Substitutions in a minibinder against an Acidobacteriota NTF2 family protein

The target was a nuclear transport factor 2 family protein from an Acidobacteriota bacterium.

Target sequence: MEKTAMRTWRLVLGVVLVGFGIGYLSAQDRGSPGELTAQDRLDIQDLYWRYAHGQNFADAELFASAFSEDGVFRVSPTRAAVGRDEIAELIAGSFAGRVGDSGRRHWQNGWRITPSPEGARGRVYWLVFDVGKGDPVPGLPVDGRRGPQFRSTGVYEDVYVRTSEGWRIQSRMLNWDEAPAD

Starting binder sequence: GEEELEKEKEEITKFIIMLLRKYMDGNEELEEITKKYIKKLAKAKNIKEEIEILKEWLMSLVFSLI

Computed backbone of the complex, before any changes:
């Protein structure tokens, strides 16, 4: 009588454990877009590092690696660079032959990262300064190049996706915060 | 048609002008980029070539600024 009850209990426990495991996997597989872990948020923020350091220190591959393989960098309502290769070529061209340091310091800040059906979306402010200018030449007037000089600012509207490489920017759209000239 | 191409040219041109008005003053890199593309535009044979040159110019300006 006791051995029969133990076998019944073992079968019931096995069914319950399998049921919990299936339910747990099914809940995660439903794409609960309201869930970004602390690690997800840190990994997405690392893309801002790749983007900024890549261009600051003239590393086009690092810059482009922030994007998915087919990633889209939308520079205007009607124009985009598509894919890592094109993105890498364009940023490399902007270095104008400089090696190891582009002379720019790109900062991203004020980001807001939210869950979405694609994975996540972000809004990020950018600010760029020129640096390495403005050291005075003895005997010459100091121009506005003595310290860092403002270069540009605006807002990125981002879509992030999980890939086999981890989190990546699928789409980055530039908003220059400016109305077109009439 | 031709009307669509003229509209596309106008839209790209307006965006380039906005960027130049906001950022070109004191920026030697934007000045050099602009000189290059103005020279290319002077040699363009038709509106389709002009549009392609304007697209390249826009991309060069943006990637220099960010």
């Amino acid at each position: 009588m006791e051995k029969t009850a133990m076998r019944t209990w073992r079968l019931v426990l096995g069914v319950v454990l399998v049921g919990f495991g299936i339910g747990y996997l099914s809940a995660q597989d439903r794409g609960s877009p309201g869930e970004l872990t602390a690690q997800d948020r840190l990994d997405i923020q690392d893309l801002y590092w790749r983007y900024a350091h890549g261009q600051n220190f003239a590393d086009a591959e690092l810059f482009a690696s922030a994007f998915s393989e087919d990633g889209v960098f939308r520079v205007s309502p009607t124009r985009a660079a598509v894919g890592r290769d094109e993105i890498a070529e364009l940023i490399a061209g902007s270095f104008a032959g400089r090696v190891g340091d582009s002379g720019r310091r790109h900062w991203q800040n004020g980001w807001r990262i939210t869950p979405s059906p694609e994975g996540a979306r972000g809004r990020v402010y950018w600010l760029v300064f020129d640096v390495g200018k403005g050291d005075p030449v003895p005997g010459l007037p100091v121009d506005g190049r003595r310290g860092p000089q403002f270069r540009s600012t605006g807002v990125y509207e981002d879509v992030y996706v999980r890939t086999s490489e981890g989190w990546r920017i699928q789409s980055r759209m530039l908003n220059w915060d400016e109305a077109p000239a009439d | 048609g031709e009307e669509e191409l003229e509209k596309e040219k106008e839209e790209i041109t307006k965006f380039i002008i906005m960027l130049l008005r906001k950022y070109m003053d004191g920026n030697e890199e934007l000045e050099e980029i602009t000189k290059k593309y103005i020279k290319k535009l002077a040699k363009a044979k038709n509106i389709k070539e002009e549009i392609e040159i304007l697209k390249e110019w826009l991309m060069s300006l943006v990637f220099s600024l960010i």

All structures and binding outcomes described here were computed, not measured.

In the first round, under M18->G in the binder's first helix, predicted binding was preserved. The methionine had rested against the target's W176 and E178, whereas glycine only grazed P180. Those contacts appeared dispensable. The starting design remained the baseline, the best design so far and the parent of the next variant.

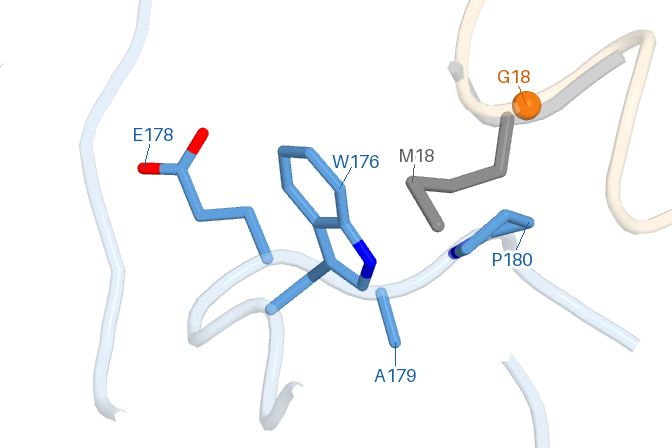
M18->G near target W176, E178 and P180, with the old side chain in gray, the new in orange and target residues in blue. In every panel, a dashed line is a polar contact in that particular model; the text counts only contacts that most of the models share.

Next came I66->R at the binder's C-terminus, and predicted binding fell sharply. Isoleucine had nestled against the target's F73, W126 and W176, its backbone hydrogen bonded to Q55 and H106. The variant could not be placed reliably, plausibly because a long, charged side chain suited this aromatic pocket poorly. It was discarded.

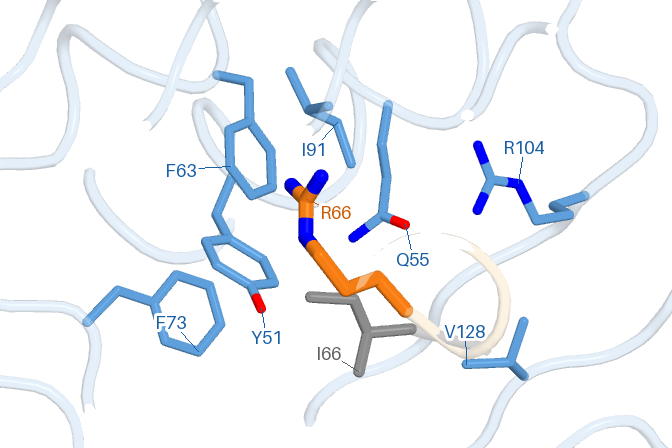
I66->R laid onto the earlier pose, near target Y51, Q55, F73 and R104.

With S64->N + L65->I, at the end of the third helix, modelled binding stayed where it was. Asparagine kept serine's hydrogen bonds to the target's R151 and touched S94, but lost the backbone bond to R104. Isoleucine kept the backbone bond to target S152 and the contact with W176, but no longer leaned on S152. Either substitution could have masked the other, and neither was kept.

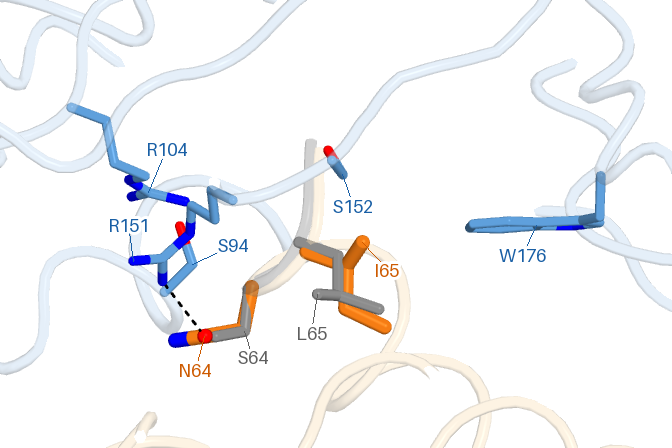
S64->N + L65->I near target S94, R104, R151, S152 and W176.

F15->P + L19->N, both in the first helix, looked like a downgrade in silico. Both original side chains had covered the target's W176, and F15 had also met S76 and P77. The binder now sat differently, with the replacements against the target's tail, P180 to D182. Lost hydrophobic cover and proline's tendency to distort helices were both plausible causes. The pair was dropped.

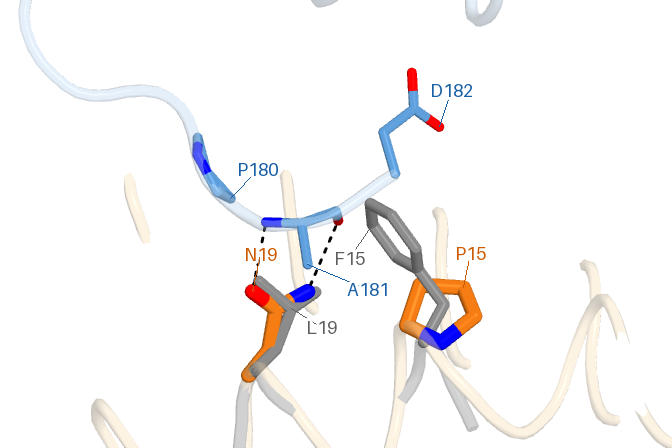
F15->P + L19->N near target P180, A181 and D182, with the old binder laid onto the new pose.

Under S64->N alone, predicted binding improved. Like serine, asparagine hydrogen bonded to the target's R151 and, through its backbone, to R104, although the backbone bond to R151 was absent. Elsewhere, binder I12 and K55 reached target T78, and K55 drew away from the similarly charged R79. A better seating may have explained the gain, since the local bonds did not. This variant became the baseline, and its result suggested that L65->I had earlier cancelled the benefit.

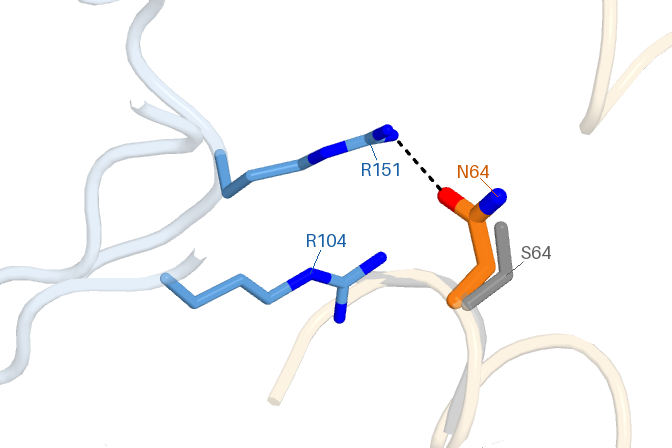
S64->N near target R104 and R151, with the old binder laid onto the new pose.

Y23->D, in the first helix, sent computed binding far below the baseline. Tyrosine had lain against the target's F150, R151, S152 and W176 and hydrogen bonded to the backbone of T153. Aspartate made no lasting contact, and the binder moved. A short, charged group apparently could not replace a broad ring on this surface, so the substitution was rejected.

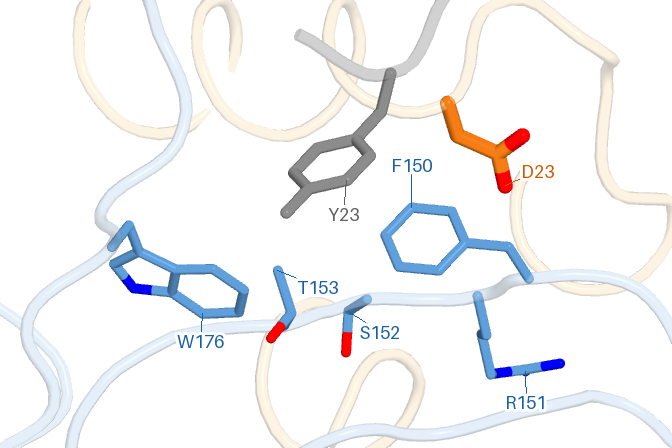
Y23->D near target F150, R151, S152, T153 and W176.

For Y23->F + M59->D, modelled binding got better. Phenylalanine gave up the hydroxyl's hydrogen bond but still lay against the target's F150, S152, T153 and W176. In the third helix, methionine had touched target V75, R79 and L90, while aspartate formed a salt bridge with R79. Binder N64 also regained a backbone bond to R151. Retaining the ring and complementing the arginine were both chemically reasonable, but their contributions could not be separated. Both joined N64 in the new baseline.

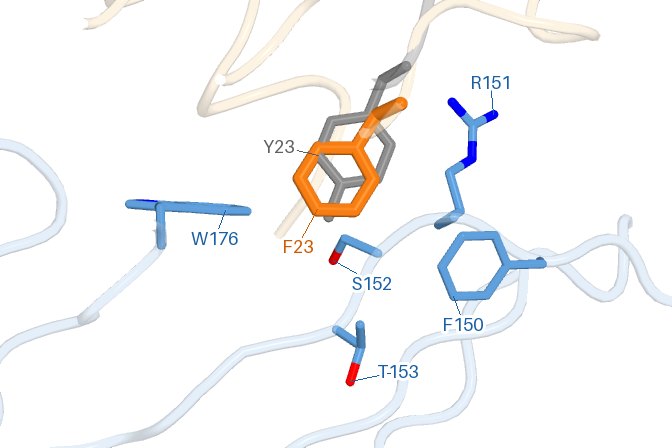
Y23->F near target F150, R151, S152, T153 and W176.

E28->R, in the second helix, was predicted to make no real difference. Neither side chain engaged the target consistently, which probably explained why even a charge reversal went unnoticed. The baseline kept E28.

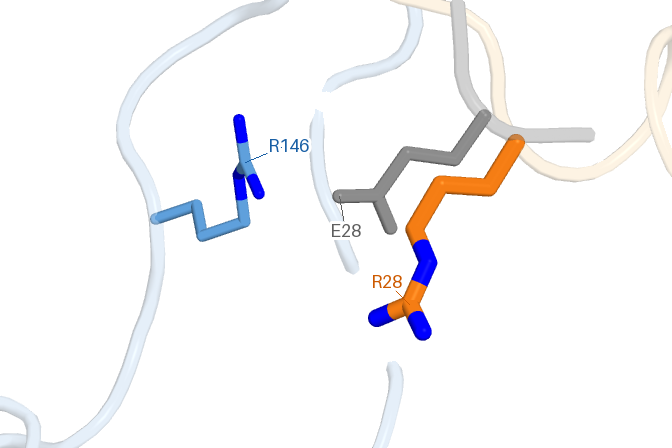
E28->R with target R146.

Under V62->T + F63->D, in the third helix, computed binding held level. Threonine, close to valine in shape, retained the contacts with the target's V75 and W176. Aspartate surrendered the ring's contacts with L90, G93 and S94 but formed a salt bridge with R79, and the backbone bond to R104 survived. The ion pair may have compensated for the lost packing. The pair was not adopted.

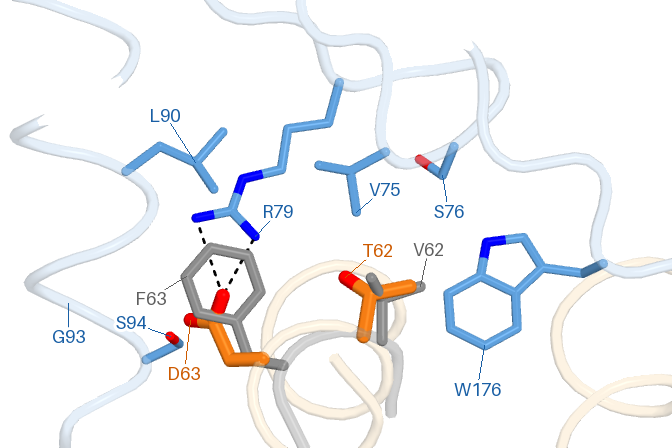
V62->T + F63->D near target V75, R79, L90, G93, S94 and W176.

F15->E + V62->T brought predicted binding steeply down. Threonine again met the target's V75 and W176. Glutamate still touched P77 but lost phenylalanine's contact with W176, and binder I66 lost its backbone bond to R104. Because T62 had just been tolerated in another pairing, losing the ring at position 15 was the likelier cause, though it was never tested alone. Both substitutions were set aside.

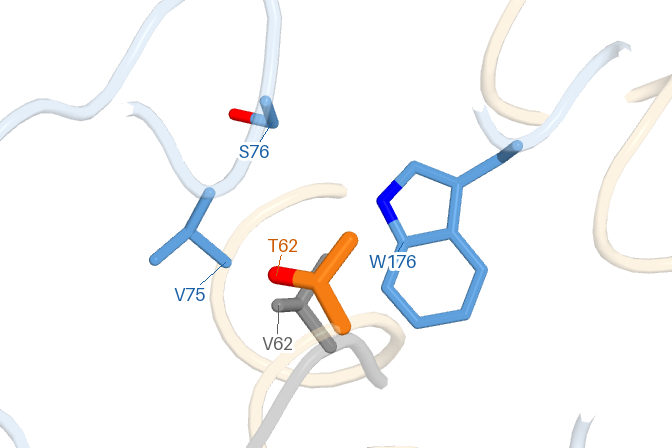
V62->T near target V75, S76 and W176.

With K39->G, in the second helix, modelled binding was essentially unchanged. The position lay away from the target before and after. Binder N64 lost its backbone bond to R151 without evident cost, and the baseline stood.

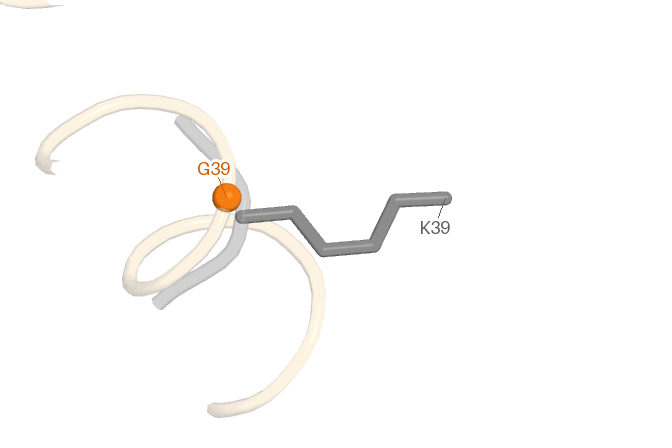
K39->G, with no target residue close enough to be drawn.

I66->L also came out about even in silico. In this baseline, the terminal isoleucine touched the target's S94 and W176. Leucine kept S94, exchanged W176 for V75 and retained the backbone bond to R104, although binder F63 lost its own. Set beside the arginine result, this suggested that nonpolar character mattered more here than exact branching. I66 stayed.

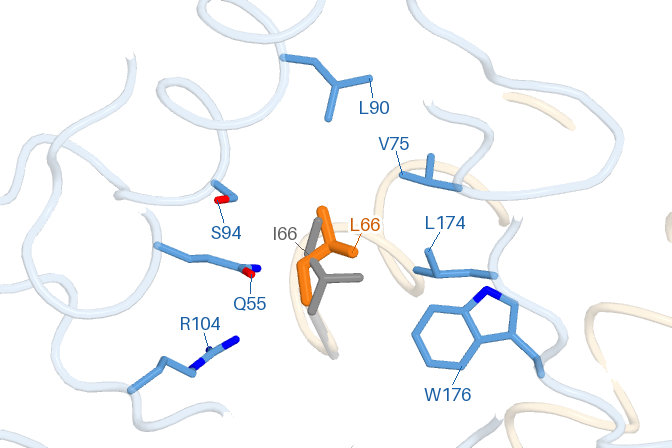
I66->L near target V75, S94, R104 and W176.

Under L19->R, predicted binding was impaired. Arginine still touched the target's W176, as leucine had, and added a salt bridge with D177, but neighbouring binder M18 came away from W176. That contact had seemed expendable in the first round, so the contacts alone did not explain the decline. Possibly the ion pair did not repay the cost of placing a charge in the nonpolar cluster around the tryptophan. The variant was discarded.

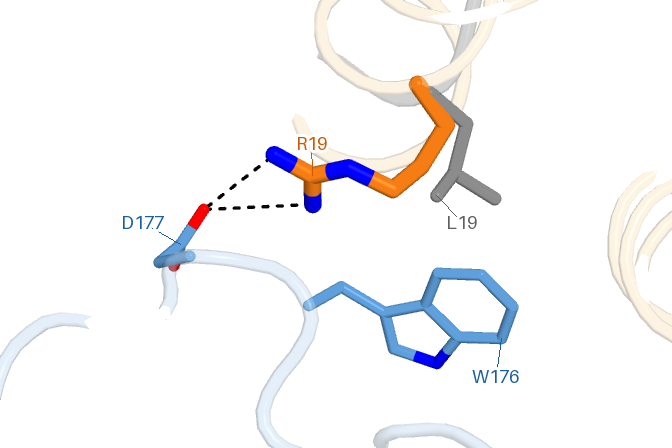
L19->R near target W176 and D177.

L65->S likewise lowered computed binding. Serine kept the backbone bond to the target's S152 and still touched W176, but lost leucine's packing against S152. Next door, binder N64 lost its hydrogen bonds to R151. Leucine's bulk may have held this end of the helix in position for those bonds, and L65 was retained.

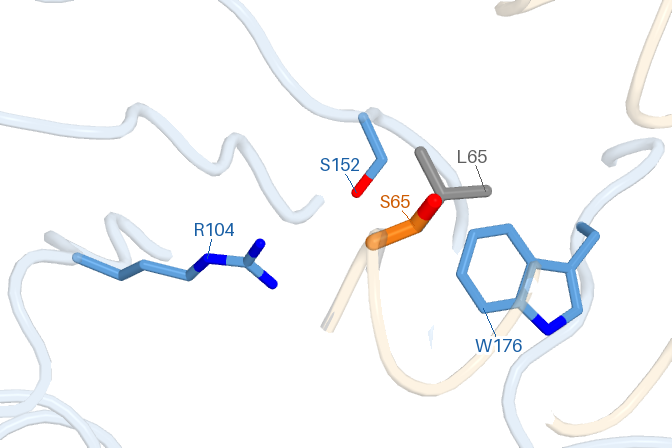
L65->S near target R104, S152 and W176, with the old binder laid onto the new pose.

When E11->D + F63->D was tried, modelled binding stayed level. Position 11, in the first helix, had no persistent contact in either form. D63 once more traded contacts with the target's L90, G93 and S94 for a salt bridge with R79. A similar result with a different partner strengthened the inference that position 63 accepted either chemistry. The baseline did not change.

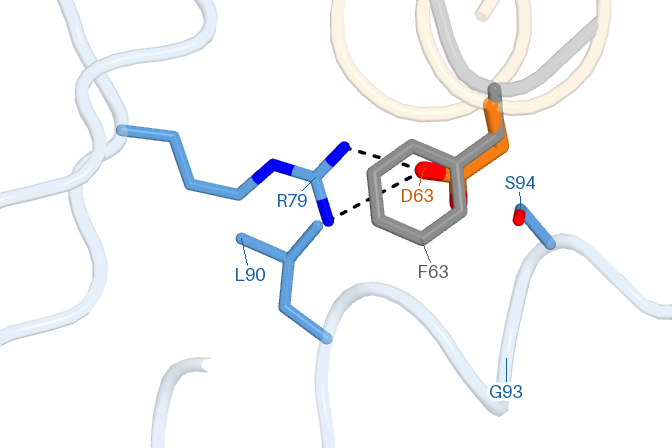
F63->D near target R79, L90, G93 and S94.

L19->M + N64->Q looked like a wash in the predictions. Methionine took over leucine's contact with the target's W176, and glutamine reproduced asparagine's hydrogen bonds to R104 and R151, while binder F23 slipped off T153. Each replacement conserved the original chemistry, nonpolar at 19 and amide at 64, which probably accounted for the tolerance. Neither was carried forward.

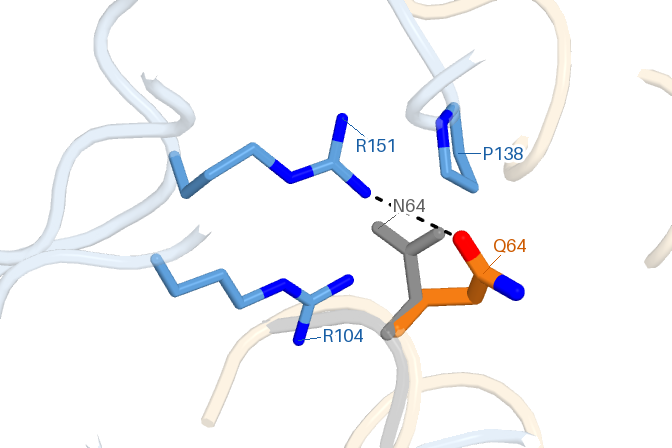
N64->Q near target R104, P138 and R151.

Under L65->F, predicted binding was severely impaired. The ring kept leucine's contacts with the target's S152 and W176 and also reached R151. Binder K22 gained a hydrogen bond to the backbone of T153, but F23 lost contact with that residue and F63 lost its backbone bond to R104. Similar losses had been tolerated before, so they were an incomplete explanation. The larger, rigid ring may have crowded a site that fitted leucine closely, and it was rejected.

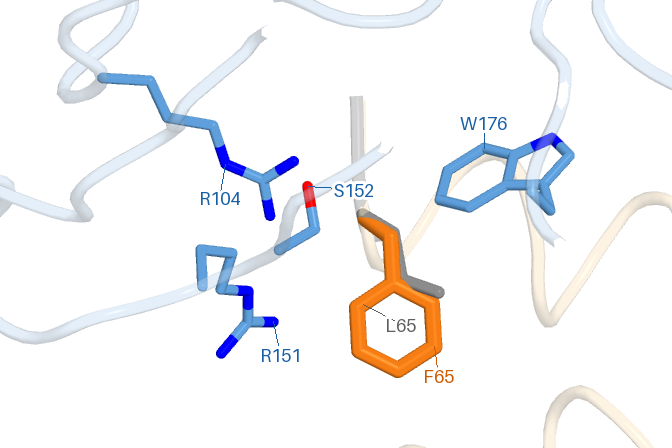
L65->F near target R104, R151, S152 and W176.

The best design overall therefore carried Y23->F + M59->D + S64->N. It was predicted to bind far better than the starting design, and its interface was modelled with confidence.

Final binder sequence: GEEELEKEKEEITKFIIMLLRKFMDGNEELEEITKKYIKKLAKAKNIKEEIEILKEWLDSLVFNLI

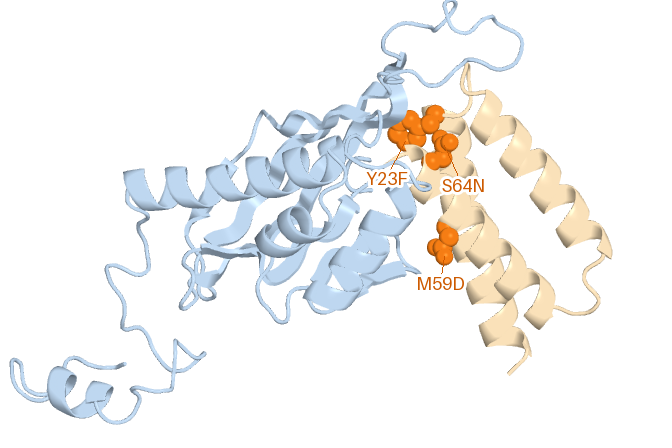
The final complex, with the target in pale blue, the binder in pale orange and the side chains that differ from the start as orange spheres.

The predictions favored a binder that surrounded the target's W176 with nonpolar side chains from the first helix and the end of the third. Binder position 23 wanted an aromatic ring against target F150 and S152, with no apparent need for a hydroxyl. Position 65 did best with leucine: serine and especially phenylalanine were predicted to weaken binding, and isoleucine probably did too. Position 66 accepted isoleucine or leucine, and position 19 leucine or, in a paired test, methionine. Phenylalanine at 15 appeared important, although that evidence came only from paired substitutions.

Polar groups were favored beside the target's arginines, with an amide at binder position 64 facing R151 and, less certainly, aspartate at 59 facing R79. Position 63 tolerated phenylalanine or aspartate, position 62 valine or threonine, and the changes tried at 11, 18, 28 and 39 mattered little. The predictions argued against charged side chains at 19, 23, 66 and probably 15, even where one formed a new salt bridge.